# Fitting a helical minibinder to a cyclophilin-like domain

This site on a cyclophilin-like domain-containing protein from Brachyspira mixes greasy and polar chemistry. Its strands and loops present leucine and aromatic rings among hydroxyls, amides and charged groups, so a binder has to cover the nonpolar surface while replacing the hydrogen bonds that water made to the rest.

Target sequence: MRFILTFMLFLINCNAFGDNMQNIIITIKNKKYEAILYDNSTTKELIKKFPITITMSDLNGNEKYYNFSKSFSTSSENVANINKGDIMLFGDNCLVIFYKSFSTRYRYTKLGYIKNLEDLENSLGKGDISITFEIEY

Starting binder, 68 residues: MTEEEREQVKQDQSEARYLLEKYKENPERFDESGKREAKELVRKLAKLPPEAIDEGFKFEEFDPIMRE

The structures and binding effects here may be reasonable, but all are computed and none is measured. Each candidate is made from the baseline, the best design so far, and compared with it. Target residues are always labelled as such; all others are the binder's.

## Q11F + G34R

With Q11F in helix 1 and G34R in helix 2, predicted binding is weaker. Q11 rests against target S69, and G34 grazes target L59. The candidate has no reliable bound model; either larger side chain might crowd the interface.

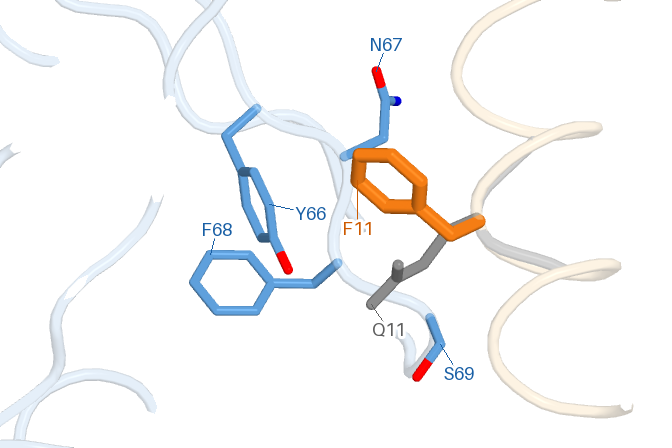
Q11F overlaid on the baseline pose near target Y66, N67, F68 and S69, with the old side chain gray, the new one orange and target residues blue. These views use one predicted model apiece and draw its polar contacts as dashes; only those that persist from model to model count as bonds in the text.

## K10Y + E40R

Computed binding goes up with K10Y + E40R. In helix 1, tyrosine settles against target S69, which lysine only brushed, although Y18 loses its packing with target L59. Position 40, in helix 2, has no lasting contact either way, so the ring is the likelier contributor. Both swaps enter the baseline.

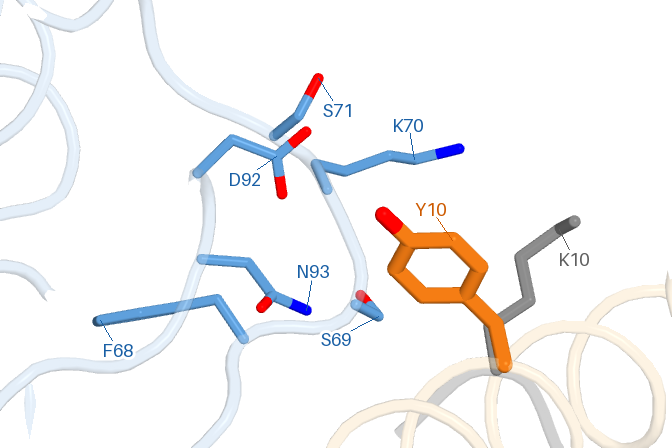
K10Y beside target F68, S69, K70, S71, D92 and N93.

## Q11I + F30Y

The pair Q11I + F30Y is predicted to be strongly deleterious. In this baseline, Q11 hydrogen-bonds to target Y66 and the backbone of target N67, while the loop residue F30 leans on target L59. Isoleucine cannot make those bonds and tyrosine adds a hydroxyl at a greasy contact, but without a dependable pose either explanation is tentative.

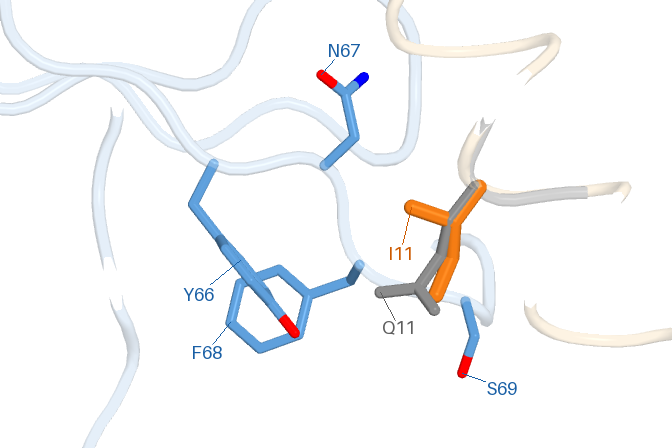
Q11I overlaid on the baseline pose near target Y66, N67, F68 and S69.

## E25N

On its own, E25N makes predicted binding much weaker. From helix 1, E25 hydrogen-bonds to target T104 and meets target Y106 through packing and a backbone hydrogen bond. The candidate cannot be placed with confidence, suggesting that glutamate's reach, charge or better helix propensity matters.

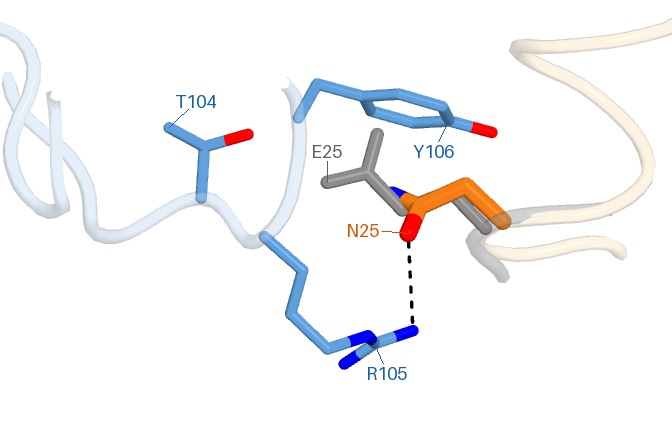
E25N with target T104, R105 and Y106.

## S14A + F30Y

Combining S14A with F30Y sends computed binding sharply down. S14, in helix 1, touches target N67 and hydrogen-bonds to target N93, and alanine lacks its hydroxyl. No convincing complex emerges, and because F30Y is present again, the cost of losing that hydroxyl is unknown.

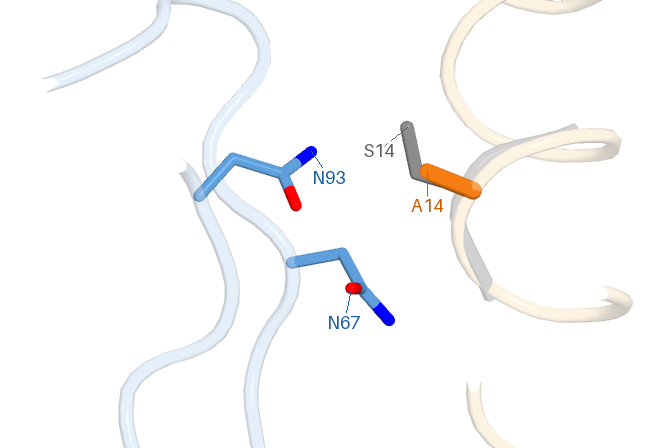
S14A with target N67 and N93.

## K24D + E25N + F30Q

Together, K24D + E25N + F30Q are predicted to weaken binding greatly. K24 only skims target R105 and Y106, whereas F30Q removes a ring from target L59. The binding mode is uncertain, and E25N, already costly alone, could suffice to explain the loss.

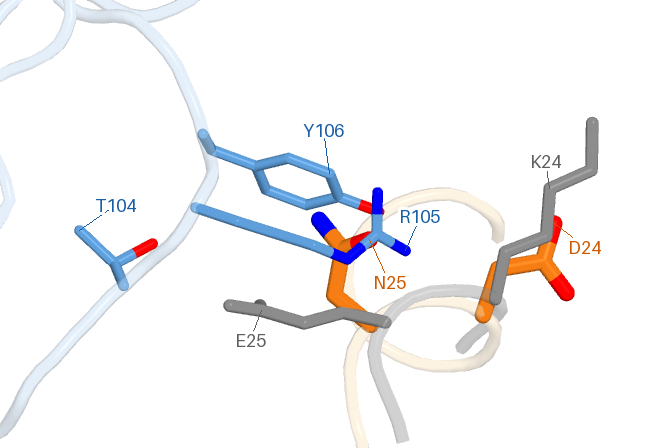
E25N and K24D overlaid on the baseline pose near target T104, R105 and Y106.

## E7K + E21A + G34A

For E7K + E21A + G34A, predicted binding is much stronger. All three positions keep their contacts: K7 with target S69, A21 with target F90 and Y106, and A34 faintly with target L59. Elsewhere, Y10 gains packing with target K70, and Y18 with target L59 and V96.

Alanine at 21, in helix 1, may avoid burying a carboxylate beside aromatic rings, and alanine at 34 may steady helix 2. The credit cannot be divided, and all three swaps are carried forward.

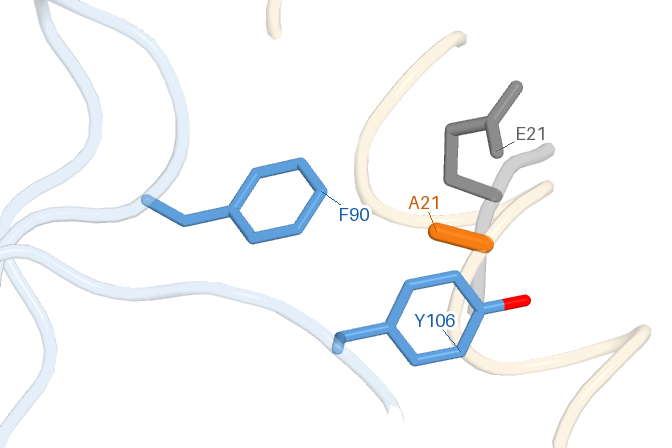
E21A with target F90 and Y106.

## Y10K + A34W

Computed binding goes far down with Y10K + A34W. Y10 now lies against target S69, K70 and N93 and hydrogen-bonds to target D92. Lysine probably cannot reproduce that fit, and tryptophan may be too bulky near target L59, though there is no trustworthy pose to check.

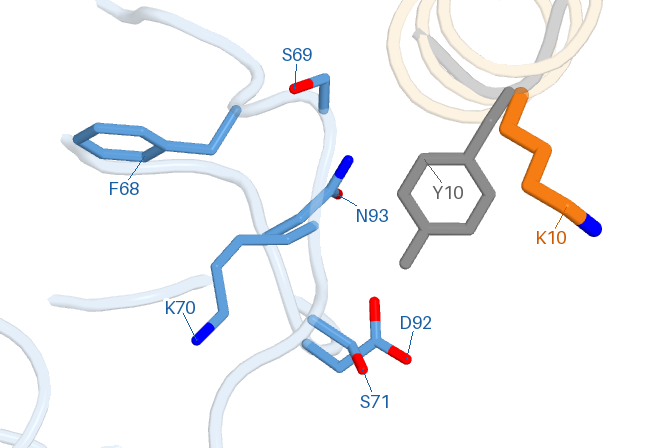
Y10K overlaid on the baseline pose near target S69, K70, D92 and N93.

## A21E + D31P

The swaps A21E + D31P are predicted to be highly deleterious. One returns a charge beside target F90 and Y106. The other alters a loop residue that makes two hydrogen bonds with target N60, both involving backbone atoms. Proline has no amide hydrogen and restricts the loop, so either swap could explain the lack of a settled pose.

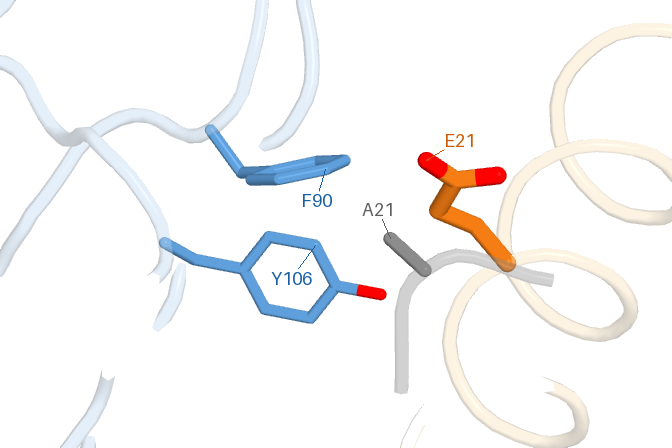
A21E with target F90 and Y106.

## E37K

The single swap E37K is predicted to strengthen binding substantially. Glutamate at this helix 2 position has no stable partner, whereas lysine hydrogen-bonds to target S57, plausibly because it is longer and can donate to the serine oxygen. Meanwhile, S14 trades packing for a hydrogen bond with target N67, and Y18 loses its packing with target L59. This candidate becomes the baseline.

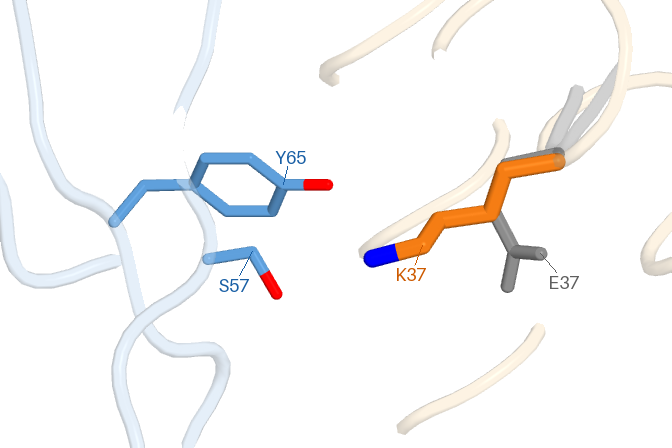
E37K with target S57 and Y65.

## L19M + E25V

Predicted binding is far weaker after L19M + E25V. In helix 1, L19 fits against target L59 and Y65, which methionine hardly reaches. Valine keeps position 25 against target Y106 but loses the hydrogen bond to target T104. D31 also loses one bond to target N60, so the damage may have several sources.

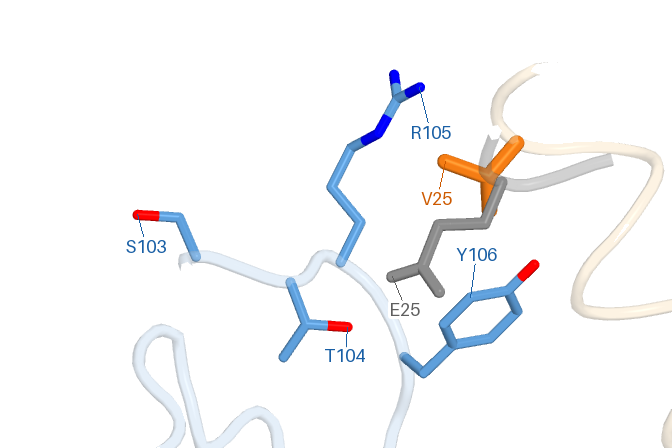
E25V with target S103, T104, R105 and Y106.

## E15Y + D31Y

Introducing E15Y + D31Y brings computed binding steeply down. E15, in helix 1, both lies against and hydrogen-bonds to target Y65, while D31 ties the loop to target N60. Bulky rings may fit neither polar arrangement, but the modelled complex is too uncertain to say.

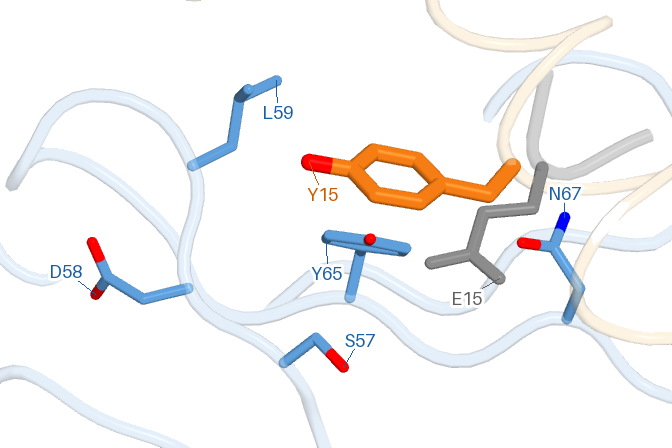
E15Y with target S57, D58, L59, Y65 and N67.

## F30R

By itself, F30R is predicted to weaken binding severely. Arginine gives up the contact with target L59 and finds no steady replacement. D31 also loses a backbone hydrogen bond to target N60, and A21 its packing with target F90. The phenyl ring seems both to cover the leucine and to help seat the binder.

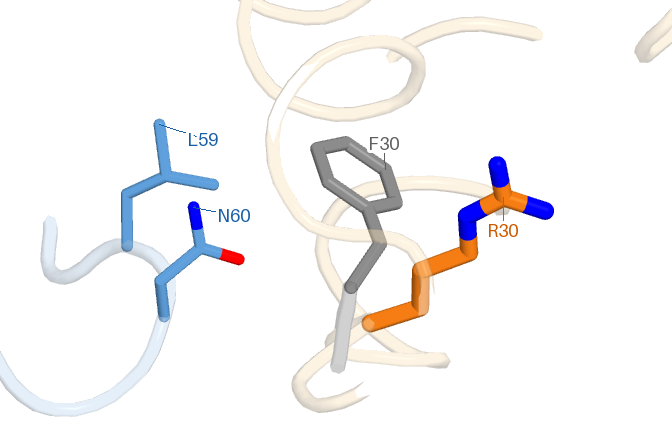
F30R with target L59 and N60.

## K7I

The swap K7I is predicted to be about neutral. Both side chains sit against target S69 from early in helix 1, so a positive charge appears unnecessary here. The baseline keeps lysine.

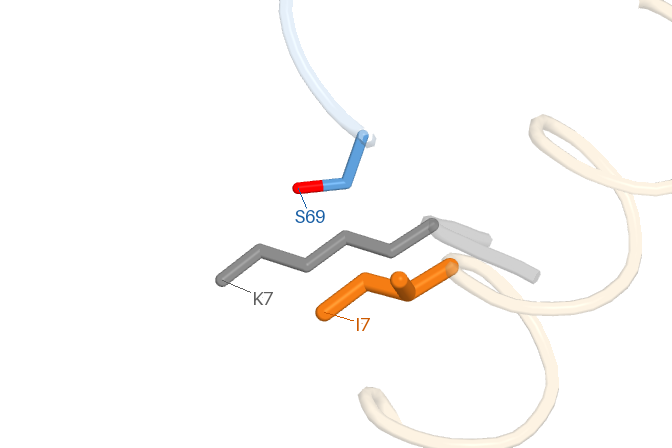
K7I with target S69.

## A21E + D31P + E68S

With A21E + D31P + E68S, predicted binding is much weaker. E21 retains the backbone hydrogen bond to target Y106 but loses packing with target F90 and Y106. P31 merely brushes target N60, with both hydrogen bonds gone, and Y10 loses its bond to target D92. Terminal position 68 has no steady contact in either form, making the other swaps likelier causes.

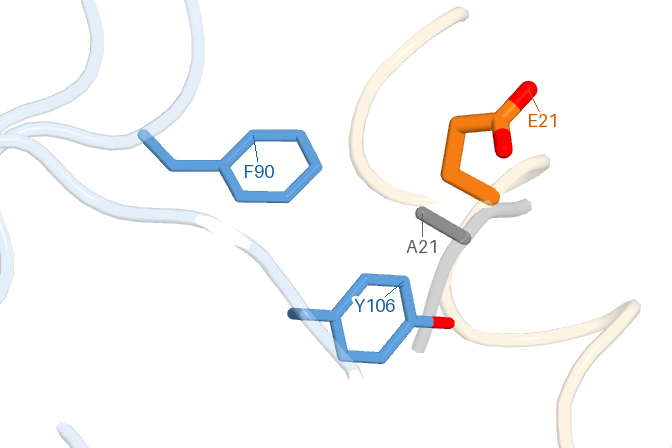
A21E beside target F90 and Y106.

## Y10K + A21E + D31P

Computed binding goes down heavily for Y10K + A21E + D31P. Tyrosine's network shrinks to a glancing contact with target S69, and E21 scarcely meets target Y106. Proline does nestle against target L59 and N60, but without aspartate's hydrogen bonds. E25 also loses its bond to target T104, suggesting a loosening along the interface.

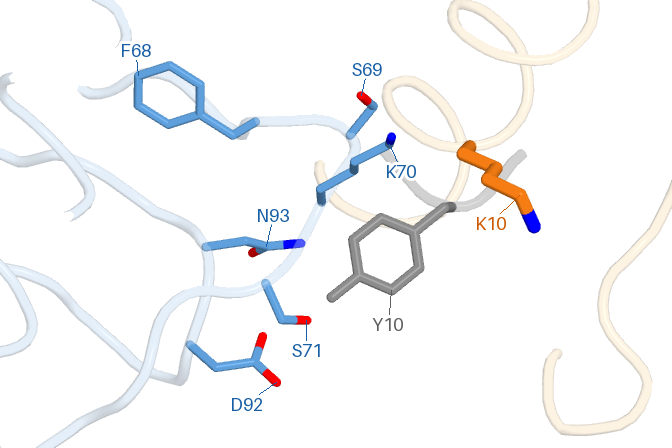
Y10K with target F68, S69, K70, S71, D92 and N93.

## Y10R + D31S + R40K

The combination Y10R + D31S + R40K is predicted to be very deleterious. Arginine could in principle pair with target D92, yet it only grazes target S69. Serine preserves one of the two hydrogen bonds to target N60, and position 40 still has no steady partner. The losses at 10 and 31 are both plausible causes.

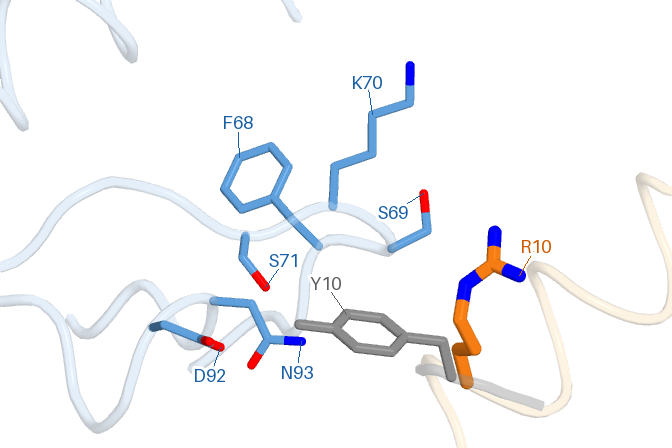
Y10R with target F68, S69, K70, S71, D92 and N93.

## A21K

Predicted binding is weaker with A21K alone. Lysine keeps the contact with target F90 and the backbone hydrogen bond to target Y106, but no longer packs against the latter's ring. Further along the helix, Y10 loses target K70, D92 and N93. A long, charged side chain here may shift how the helix lies.

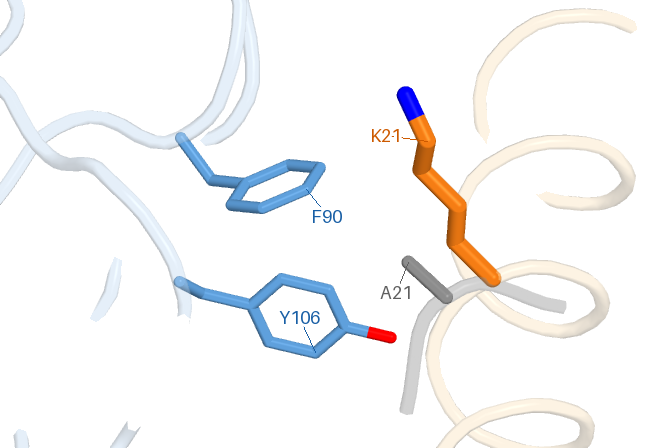
A21K with target F90 and Y106.

## L19V

Computed binding goes down with L19V. Valine loses target L59 and only just reaches target Y65. New hydrogen bonds from Y18 to target Y108 and from E25 to the backbone of target R105 apparently do not compensate. Since methionine also packed poorly, leucine's shape seems to matter as well as its greasiness.

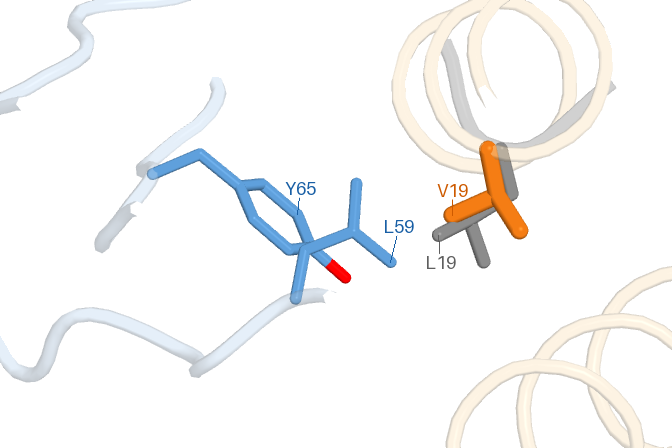
L19V with target L59 and Y65.

## E7K + K10Y + E21A + G34A + E37K + E40R

The best design overall is the baseline reached with E37K. It carries these six swaps, has a confidently modelled interface, and is predicted to bind far more strongly than the start.

Final sequence: MTEEERKQVYQDQSEARYLLAKYKENPERFDESAKRKAKRLVRKLAKLPPEAIDEGFKFEEFDPIMRE

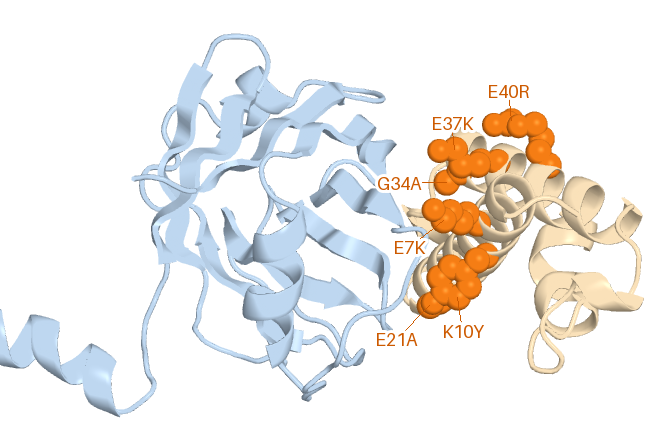
The final complex, with the target pale blue, the binder pale orange and side chains that differ from the start as orange spheres.

## What this target wants from a binder

The predictions favor an interface carried by helix 1, supported by the following loop and helix 2. At its centre, Y18 lies against target Y65, F90 and C94 and hydrogen-bonds to target E63, with which K22 forms a salt bridge; neither position was varied. Around them, the preferred packing residues are leucine at 19 and phenylalanine at 30 over target L59, a small alanine at 21 against target F90 and Y106, and tyrosine at 10 spanning target S69 and D92.

For polar contacts, the predictions favor glutamate at 25 for target T104 and lysine at 37 for target S57, each supported by a single swap. They also favor keeping the hydrogen bonds of Q11, S14, E15 and D31, though that evidence comes only from combined swaps. Position 7 accepts lysine or isoleucine. The changes to avoid are long, charged side chains at 21 or 30, valine at 19, asparagine at 25 and, less certainly, losing the ring at 10 or putting proline at 31.